# Oily Patches Among Lysines: An Antibody Against a Bacteroidota Endonuclease

## The site and the starting antibody

The target is a putative endonuclease from Bacteroidota, and its surface poses a mixed chemical problem. Oily and aromatic residues (Trp51, Phe55, Pro60, Val64, Trp71) sit beside a run of lysines (Lys66, Lys69, Lys74, Lys75), with one acid, Glu53, nearby. How can a single antibody surface suit all of them?

Target sequence: MKLFYVYIVECSDKSYYTGFTSNLDKRIVEHNVGTHDNAYTLKRRPVILKWTEQFTDLNPAIAVEKQIKGWSHKKKRHL

Starting antibody, heavy then light chain: VH: EVQLVESGGGLVQPGGSLRLSCAASGFSVRYYGIHWVRQAPGKGLEWVAEFSRIPSVIYYADSVKGRFTISADTSKNTAYLQMNSLRAEDTAVYYCARIGPSDGVVEIGDEFLYWGQGTLVTVSS VL: DIQMTQSPSSLSASVGDRVTITCRASQSIDHYLAWYQQKPGKAPKLLIYSASTLQSGVPSRFSGSRSGTDFTLTISSLQPEDFATYYCQQGDDPPLTFGQGTKVEIK

Structure prediction before any mutation:
Amino acid sequence: MKLFYVYIVECSDKSYYTGFTSNLDKRIVEHNVGTHDNAYTLKRRPVILKWTEQFTDLNPAIAVEKQIKGWSHKKKRHL
Amino acid sequence: EVQLVESGGGLVQPGGSLRLSCAASGFSVRYYGIHWVRQAPGKGLEWVAEFSRIPSVIYYADSVKGRFTISADTSKNTAYLQMNSLRAEDTAVYYCARIGPSDGVVEIGDEFLYWGQGTLVTVSS
Amino acid sequence: DIQMTQSPSSLSASVGDRVTITCRASQSIDHYLAWYQQKPGKAPKLLIYSASTLQSGVPSRFSGSRSGTDFTLTISSLQPEDFATYYCQQGDDPPLTFGQGTKVEIK
């Protein structure tokens, strides 16, 4: 069974980043190592996982990720 | 497309109980929070409660805390408001509501695009 | 808790008038302010969200603005269908709170 993860990290500047991945542990390591040159989180390391939800279906995960990206910082902190 | 339909309103005596339902279609209550907002006859709008599974959140207005319980059944795509120890001041039209979709540009708060038609609760001797 | 003070509580206006309704928040709510229109026997209708963003399908004569904790709904040229009650609502922090409403009546 393939799992999909929507997640929120808190960045070093107290901003929040919402993402989507099939391998959460690997993705968090990639953020903190700085694997991707254009990542929002690159200059805002370290990042801390604040929330995640797993899904068995891709389409609900994408819809939830899109909705959460529009949340305020205050709402994200209630996670 | 997105629709919310309230039911379960009626006449009840002070101290009584009533359960309201908010049947949702066009989205899943698992992924979107449901709010209850009420309006006493001839009066303004008052937020009552919020239930969300993602994020896992339950909030109540002080006026109902301890007496009302909000919940949801994802298999029926329905939220509920269990109202106990009802008082005359709980007489109102009860709406369920949901926030609008994100456009990805403007951060949004809990600002309600979708509303049901409302269900009337009358608490009277 | 955040109090929303809305004014005026009612006003009379003629078709074509410019109408201005204000809300003041008791503390910062950033831009998380909604404006609703409500007609008798109907649910509220979202007009403006995020203080100044016009909801899809809402006529462009409606606009919202913010100055600090003061928020304004403006109807640039009042139409017959705009006679209704208007509410502001902060969506920043629970308990969510509404202004007391402004009834706009025909003069």
């Amino acid at each position: 069974m393939k799992l999909f993860y929507v997640y929120i990290v808190e960045c070093s500047d107290k901003s929040y980043y919402t993402g989507f991945t099939s391998n959460l542990d690997k993705r968090i390591v990639e953020h903190n190592v700085g694997t991707h040159d254009n990542a929002y989180t690159l200059k805002r390391r370290p990042v801390i996982l604040k929330w995640t939800e797993q899904f068995t279906d891709l389409n609900p995960a994408i819809a939830v990720e899109k909705q959460i990206k529009g949340w305020s910082h205050k709402k994200k902190r209630h996670l | 497309e997105v629709q919310l339909v309230e039911s379960g309103g009626g006449l009840v005596q002070p101290g009584g109980s009533l359960r309201l339902s908010c049947a949702a279609s066009g989205f899943s209550v698992r992924y979107y929070g449901i709010h209850w907002v009420r309006q006493a006859p001839g009066k303004g709008l008052e937020w009552v409660a919020e239930f969300s599974r993602i994020p896992s959140v339950i909030y109540y207005a002080d006026s109902v805390k301890g007496r009302f319980t909000i919940s949801a059944d994802t298999s029926k795509n329905t939220a509920y408001l269990q109202m106990n120890s009802l008082r005359a001041e709980d007489t109102a039209v009860y709406y369920c509501a949901r926030i609008g979709p994100s456009d990805g540009v403007v951060e949004i708060g809990d600002e309600f695009l979708y509303w049901g038609q409302g269900t009337l609760v009358t608490v009277s001797s | 808790d955040i109090q929303m003070t809305q004014s005026p509580s009612s006003l009379s206006a003629s078709v074509g008038d410019r109408v201005t309704i204000t809300c003041r928040a008791s503390q910062s709510i950033d831009h998380y302010l909604a404006w609703y229109q409500q007609k008798p026997g109907k649910a509220p209708k979202l007009l403006i969200y995020s203080a100044s963003t016009l909801q899809s399908g809402v006529p462009s004569r409606f606009s919202g603005s913010r100055s600090g904790t003061d928020f304004t709904l403006t109807i640039s040229s009042l139409q017959p269908e705009d006679f209704a009650t208007y509410y502001c609502q902060q969506g920043d922090d629970p308990p969510l709170t509404f202004g007391q409403g402004t009834k706009v009546e025909i003069k």

Binder residues carry the prefix H: or L: and are numbered sequentially along each chain, not by an antibody scheme; residues without a prefix belong to the target. The structures and binding effects described here are computed, not measured: they may be plausible, but they are only predictions. The starting antibody is the first parent.

## Gln67, Gly70 and the third heavy loop

What happens when neighbours in CDR-H3 change together, as H:I108V and H:G109E?

This variant is expected to reduce affinity, so the parent stays. In the parent, H:Ile108 shares a backbone-to-backbone hydrogen bond with Gly70, while H:Gly109 has no steady contact. The variant cannot be placed reliably on the target, so its own contacts are unknown. Valine remains oily and glutamate brings bulk and negative charge, but nothing here shows which mutation matters.

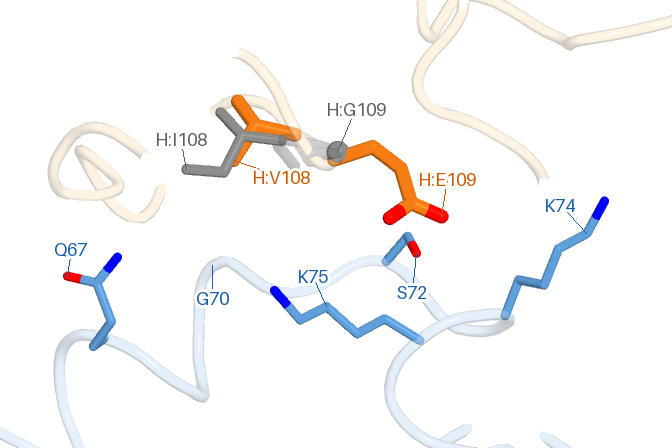
H:I108V and H:G109E laid onto the earlier pose, with old side chains gray, new ones orange and target residues, including Gln67, Gly70 and Lys75, blue. In every panel, a dashed line is a polar contact in that particular model; the text counts only contacts that most of the models share.

What do H:Y31T (CDR-H1), H:P55L (CDR-H2), H:P101I and H:D110N (both CDR-H3) do as a set?

The predicted effect is negative, and the parent is kept. H:Tyr31 covers Phe55, Pro60 and Val64; H:Pro55 rests on Trp71 and Leu79; H:Pro101 only grazes Gln67; H:Asp110 forms a salt bridge with Lys75. The variant's pose is too uncertain to show what replaces these. One likely cost is charge, since asparagine cannot form that salt bridge, but the four mutations are not separated.

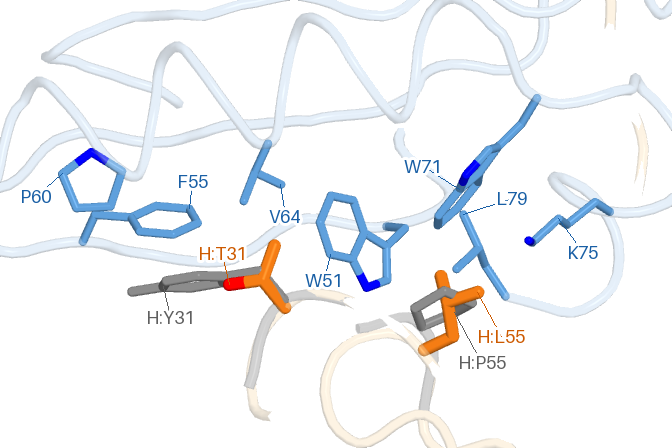
H:P55L and H:Y31T laid onto the earlier pose, near Trp51, Phe55, Pro60, Val64, Trp71 and Leu79.

And H:P101K, a single mutation in CDR-H3?

It is predicted to be deleterious, and the parent stands. The proline it replaces makes only slight contact with Gln67, so little is lost directly. No dependable pose emerges for the lysine. A plausible reason is repulsion, because the mutation adds positive charge opposite a surface already rich in lysine.

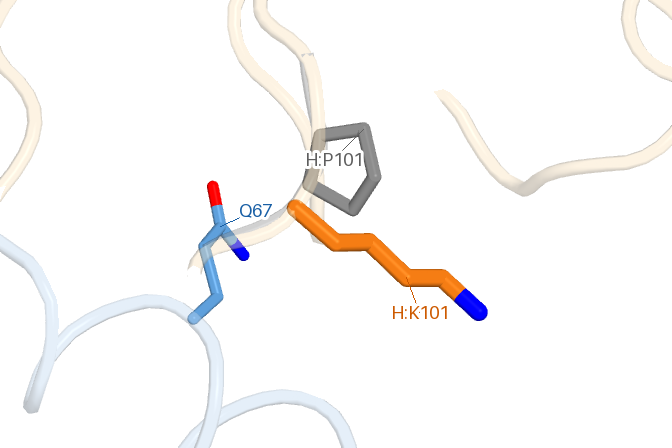
H:P101K beside the target's Gln67.

How does the antibody respond to H:G100L and H:S102D in CDR-H3, with L:Y32A in CDR-L1 and L:D92G in CDR-L3?

This variant is expected to reduce affinity, leaving the parent unchanged. H:Gly100 and H:Ser102 each make a backbone hydrogen bond to Gln67, and the side chain of H:Ser102 also touches Gln67 and bonds to the backbone of Gly70. L:Tyr32 lies against Ser72, and L:Asp92 pairs with Lys74. The new contacts cannot be modelled with confidence. Glycine has no charge to offer Lys74, which may explain part of the loss.

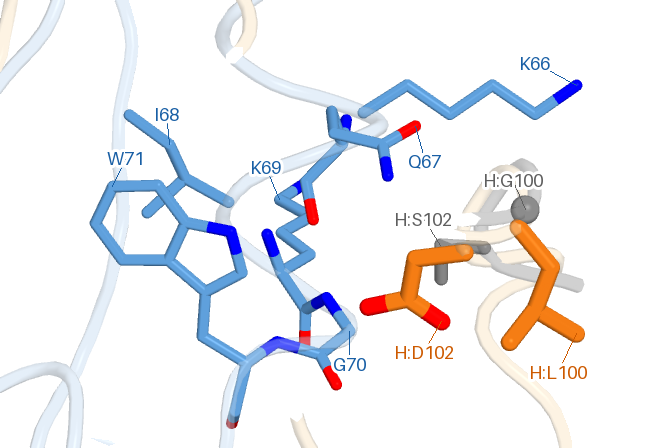
H:S102D and H:G100L laid onto the earlier pose, near Lys66, Gln67, Lys69, Gly70 and Trp71.

What if H:R30K (CDR-H1), H:Y59R (CDR-H2), H:G100K (CDR-H3) and L:Y32S (CDR-L1) are combined?

The set is predicted to be neutral, so the parent is not replaced. Several contacts disappear: the salt bridge from H:Arg30 to Glu53, the backbone hydrogen bond from H:Gly100 to Gln67, and the contact of L:Tyr32 with Ser72. H:Arg59 merely brushes His78, where tyrosine makes a hydrogen bond. In return, the side chain of H:Glu107 bonds to the backbone of Ser72. The contacts do not explain why the balance comes out even.

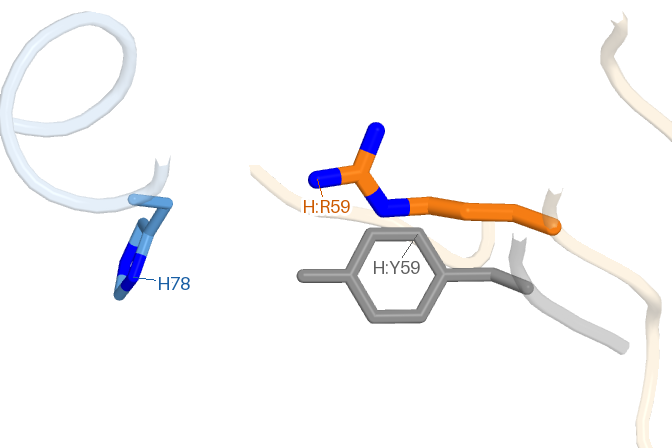
H:Y59R beside the target's His78.

## Trp71, His78 and the third light loop

What follows from H:I108V in CDR-H3 made with L:P94W in CDR-L3?

The pair is expected to enhance affinity by a large margin, and it becomes the new parent. H:Val108 keeps the backbone bond with Gly70 and also rests against that residue. L:Trp94 lies on Trp71, Lys75 and His78, where proline had no steady contact. H:Val57 now meets Trp71, H:Gly109 gains a backbone bond with Gly70, and the backbone of L:Ser28 bonds to Lys74; H:Ser102 loses its bond to Gly70. The broad aromatic surface of tryptophan probably suits this aromatic corner, though neither mutation is tested alone.

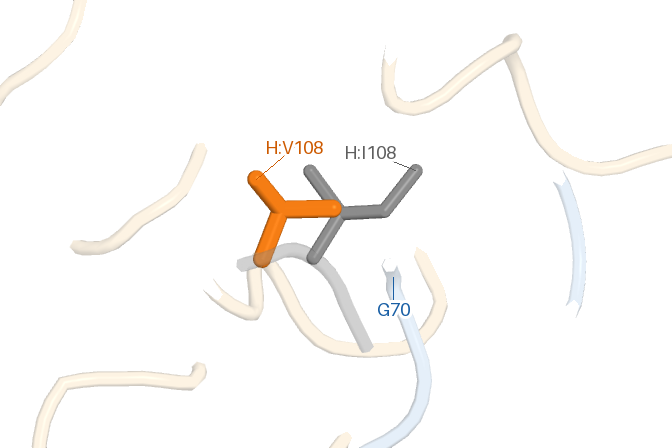
H:I108V with the old binder laid onto the new pose, near the target's Gly70.

## The Phe55, Pro60 and Val64 patch and its neighbours

With that parent in hand, what does the single mutation H:Y31K do in CDR-H1?

It is predicted to be strongly deleterious, and the parent remains. The tyrosine covers Phe55, Pro60 and Val64, and its backbone bonds to Gln67. The lysine variant has no trustworthy pose. Since nothing else changes, the loss belongs to this position; a charged side chain is probably a poor match for an oily patch.

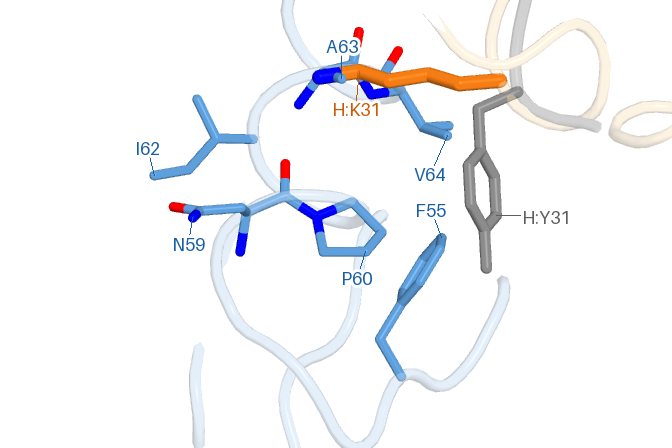
H:Y31K laid onto the earlier pose, near Phe55, Pro60, Ala63 and Val64.

How do H:V57P (CDR-H2), H:I99E, H:G104Y and H:E107Y (all CDR-H3) fare together?

The predicted effect is strongly negative; the parent holds. H:Val57 touches Trp71, while H:Ile99 and H:Gly104 lightly meet Gln67 and Lys69. H:Glu107 does more: it lies on Trp71 and His73, hydrogen-bonds to His73 and forms a salt bridge with Lys76. What the replacements touch is unclear. Tyrosine cannot supply the negative charge that answers Lys76, a likely but unisolated part of the loss.

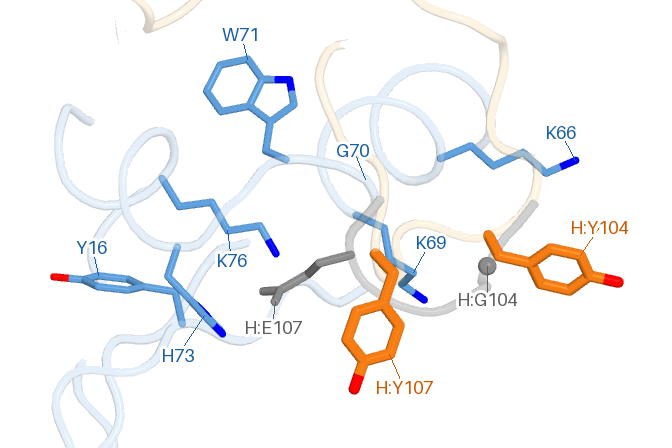
H:E107Y and H:G104Y laid onto the earlier pose, near Lys66, Lys69, Trp71, His73 and Lys76.

What about H:P55E in CDR-H2 with H:S102G, H:D103S and H:D110T in CDR-H3?

This combination is expected to reduce affinity greatly, so the parent is retained. H:Pro55 sits among Trp51, Ile68, Trp71 and Leu79. The side chain of H:Ser102 bonds to the backbone of Lys66, which H:Asp103 just reaches, and H:Asp110 holds Lys75 through a salt bridge. The changed contacts cannot be read from an uncertain pose. Placing charged glutamate among mainly oily residues may hurt, but the set does not isolate it.

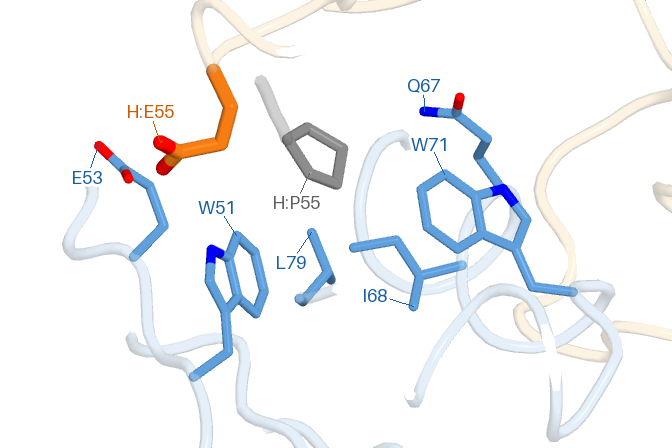
H:P55E laid onto the earlier pose, near Trp51, Ile68, Trp71 and Leu79.

Could H:G33L (CDR-H1), H:I54T (CDR-H2), H:I99V and H:S102P (CDR-H3) rearrange the same surface?

They are predicted to be strongly deleterious together, and the parent stays. Yet some contacts grow: H:Leu33 reaches Trp71 and makes a backbone bond to Gln67. H:Thr54 touches Glu53 and Phe55, whereas isoleucine touches Glu53 and Val64. H:Val99 loses its slight contact with Gln67, H:Pro102 rests on Lys66 without the former hydrogen bond, and H:Val108 no longer rests on Gly70. These mixed changes do not account for so large a drop.

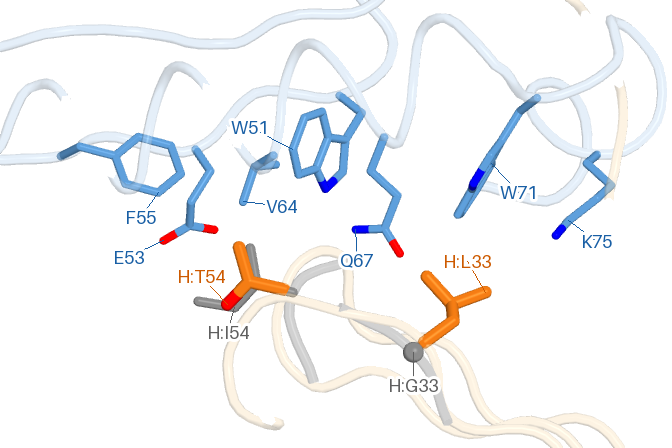
H:I54T and H:G33L near Trp51, Glu53, Phe55, Val64, Gln67 and Trp71.

What do H:Y31G (CDR-H1), H:P55V and H:S56R (CDR-H2), and H:V108F (CDR-H3) do?

A large loss of affinity is expected, and the parent is unchanged. H:Gly31 keeps the backbone bond to Gln67 but gives up Phe55, Pro60 and Val64. H:Val55 loses Leu79, and H:Phe108 loses the backbone bond with Gly70, as does H:Gly109. Gains include a salt bridge from H:Arg56 to Glu53 and contacts from H:Ile54 to Phe55, H:Ile99 to Gln67 and H:Ser102 to Lys66. Glycine has no side chain to cover the oily patch, which is probably one cost among several.

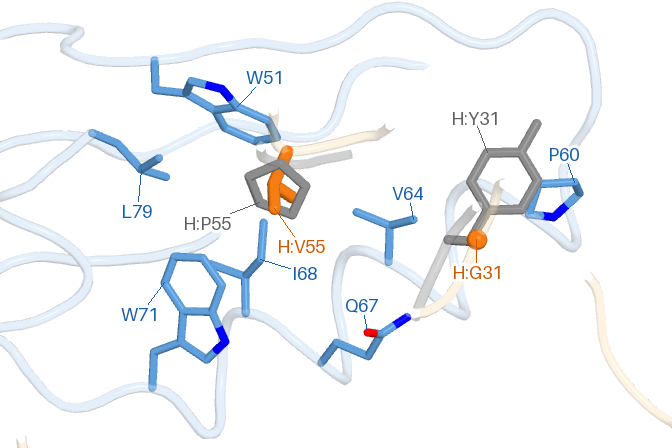
H:P55V and H:Y31G near Trp51, Pro60, Val64, Ile68, Trp71 and Leu79.

How about H:Y31M and H:Y32H in CDR-H1, H:S102Y in CDR-H3 and L:D92Q in CDR-L3?

The predicted effect is strongly negative, and the parent is kept. Here H:Tyr31 covers its oily patch, H:Tyr32 lies on Gln67, and H:Ser102 bonds to the backbone of Lys66. L:Asp92 bonds to Ser72 through both backbone and side chain and forms a salt bridge with Lys74. The variant's own arrangement is unresolved. Glutamine is uncharged, so losing the pairing with Lys74 is a reasonable partial explanation.

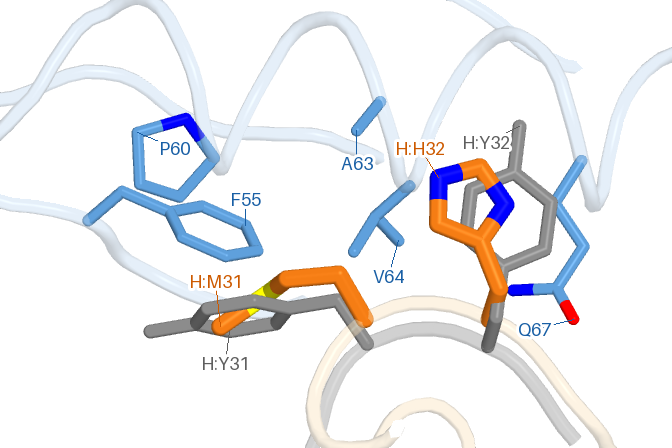
H:Y31M and H:Y32H near Phe55, Pro60, Ala63, Val64 and Gln67.

What happens with H:P55Q (CDR-H2), H:S102D (CDR-H3), L:Y32F (CDR-L1) and L:G91Q (CDR-L3)?

The set is expected to reduce affinity sharply; the parent survives. The whole binder shifts. H:Gln55 keeps only Leu79, H:Asp102 loses Lys66, and H:Val57 and H:Tyr59 lose Trp71 and His78. H:Ile54 trades Glu53 for Trp51 and Ile68, while H:Arg53 pairs with Glu53. L:Phe32 touches Trp71 as well as Ser72, and L:Gln91 makes a backbone bond to Lys75. Polar glutamine may suit the oily surroundings of position 55 less well than proline, though it is not tested alone.

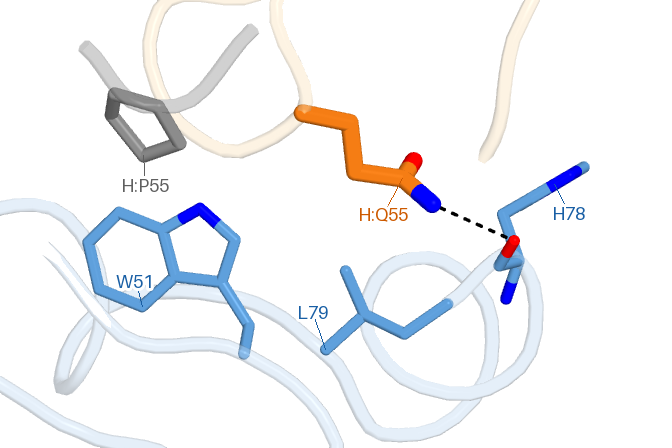
H:P55Q with the old binder laid onto the new pose, near Trp51, His78 and Leu79.

## Ser72, Lys66 and the outer loops

What does L:Y32N, alone in CDR-L1, do?

It is predicted to be beneficial and becomes the new parent. Asparagine only lightly meets Ser72, where tyrosine lies firmly against it. The improvement therefore belongs to this mutation, but the contacts do not explain it.

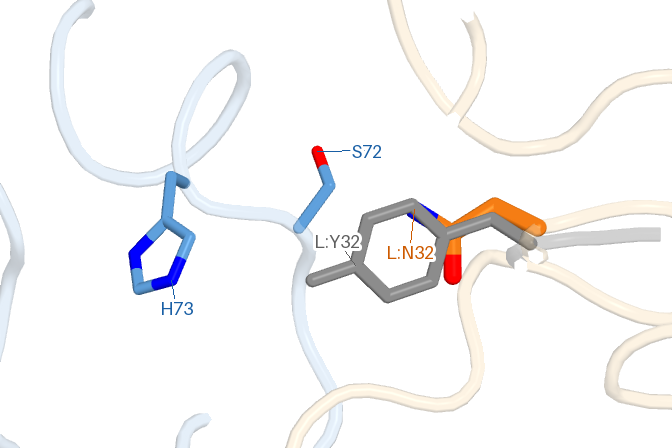
L:Y32N near the target's Ser72 and His73.

Now H:S102D, H:G109E and H:E111I in CDR-H3 are joined by L:N32Y, which restores the earlier tyrosine. What is the result?

The predicted effect is positive, and this variant becomes the parent. H:Asp102 bonds to Lys66 through its backbone instead of its side chain. H:Glu109 only skims Gly70 and loses a backbone bond; position H:111 has no steady contact before or after; L:Tyr32 again rests on Ser72. Elsewhere, H:Tyr32 gains Ala63, H:Tyr59 rests on His78, and the backbone of H:Val105 bonds to Lys66. Against this, H:Glu50 loses its salt bridge with Lys75 and H:Val108 loses Gly70. The trade does not reveal which mutation helps.

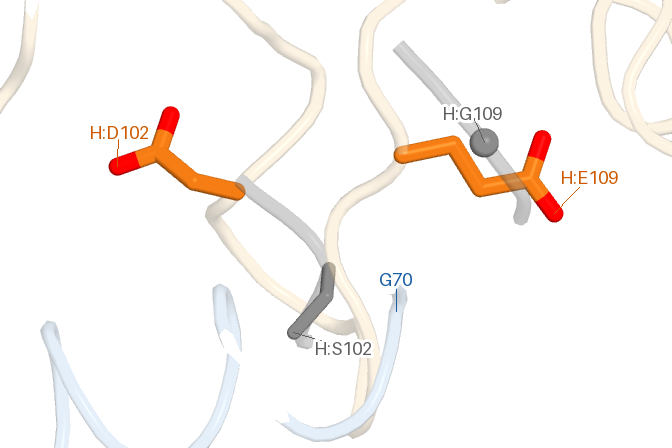
H:S102D and H:G109E with the old binder laid onto the new pose, near the target's Gly70.

What do H:Y59I (CDR-H2), H:V106Y (CDR-H3), L:G91Q and L:L96R (both CDR-L3) do to that parent?

They are expected to reduce affinity together, so the parent stays. H:Ile59 loses both the hydrogen bond and the side-chain contact with His78. H:Tyr106 grazes Lys66 and Lys69 much as valine does. L:Gln91 loses its backbone bond to Lys75, and the backbone bonds from H:Asp102 and H:Val105 to Lys66 also vanish, as does the contact of H:Tyr32 with Ala63. H:Asp110 gains Trp71. L:Arg96 puts positive charge close to Lys75, and that repulsion probably contributes.

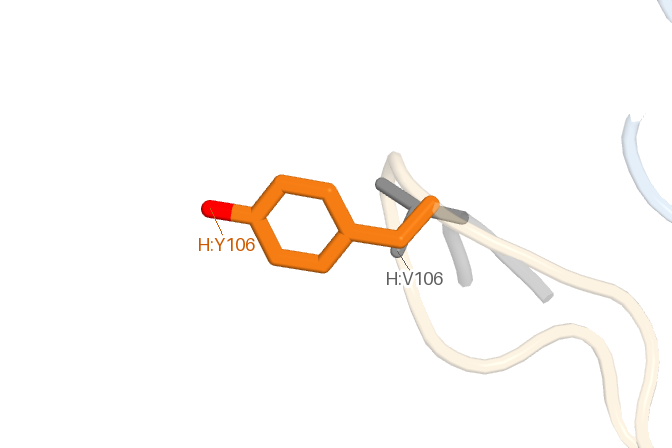
H:V106Y, with no target residue close enough to be drawn.

The best design overall is therefore the parent that carries H:S102D, H:I108V, H:G109E, H:E111I and L:P94W relative to the start, with tyrosine at L:32. It is expected to bind far more strongly than the starting antibody.

Final design, heavy then light chain: VH: EVQLVESGGGLVQPGGSLRLSCAASGFSVRYYGIHWVRQAPGKGLEWVAEFSRIPSVIYYADSVKGRFTISADTSKNTAYLQMNSLRAEDTAVYYCARIGPDDGVVEVEDIFLYWGQGTLVTVSS VL: DIQMTQSPSSLSASVGDRVTITCRASQSIDHYLAWYQQKPGKAPKLLIYSASTLQSGVPSRFSGSRSGTDFTLTISSLQPEDFATYYCQQGDDWPLTFGQGTKVEIK

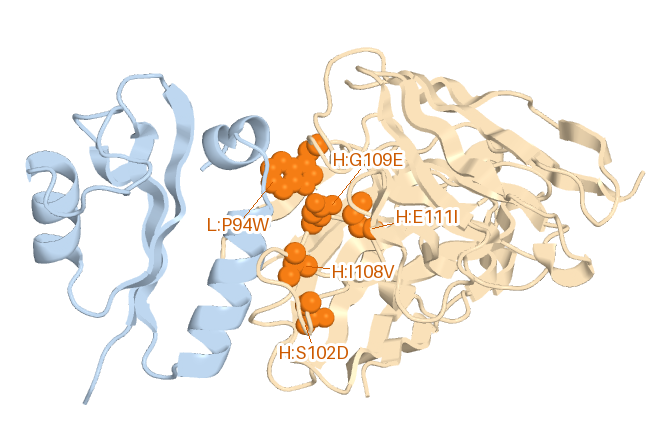
The whole final complex, with the target pale blue, the binder pale orange and the side chains that differ from the start shown as orange spheres.

## What this target wants from a binder

The predictions favor an aromatic side chain at H:31 to cover Phe55, Pro60 and Val64. Lysine there is clearly unfavorable on its own; threonine, glycine and methionine appear only in losing sets. Proline at H:55 looks well matched to Trp51, Ile68, Trp71 and Leu79, since leucine, glutamate, valine and glutamine all accompany losses, though never alone.

Toward the lysines, the predictions favor acids: H:Asp110 for Lys75 and L:Asp92 for Lys74. Every set that removes either charge is predicted to lose affinity, but none isolates it. Added positive charge deserves caution, as H:P101K shows alone and L:L96R suggests within a set.

Near Trp71 and His78, tryptophan at L:94 is promising, although it arrives with H:I108V. Tyrosine at H:59 also serves His78, but a set replacing it with arginine is neutral, so its importance is uncertain.

Other positions depend on their surroundings. H:S102D and H:G109E each occur in both losing and winning sets, and L:32 accepts asparagine or tyrosine in improved designs. Such positions are best judged in the context of the whole interface, not by counting contacts one at a time.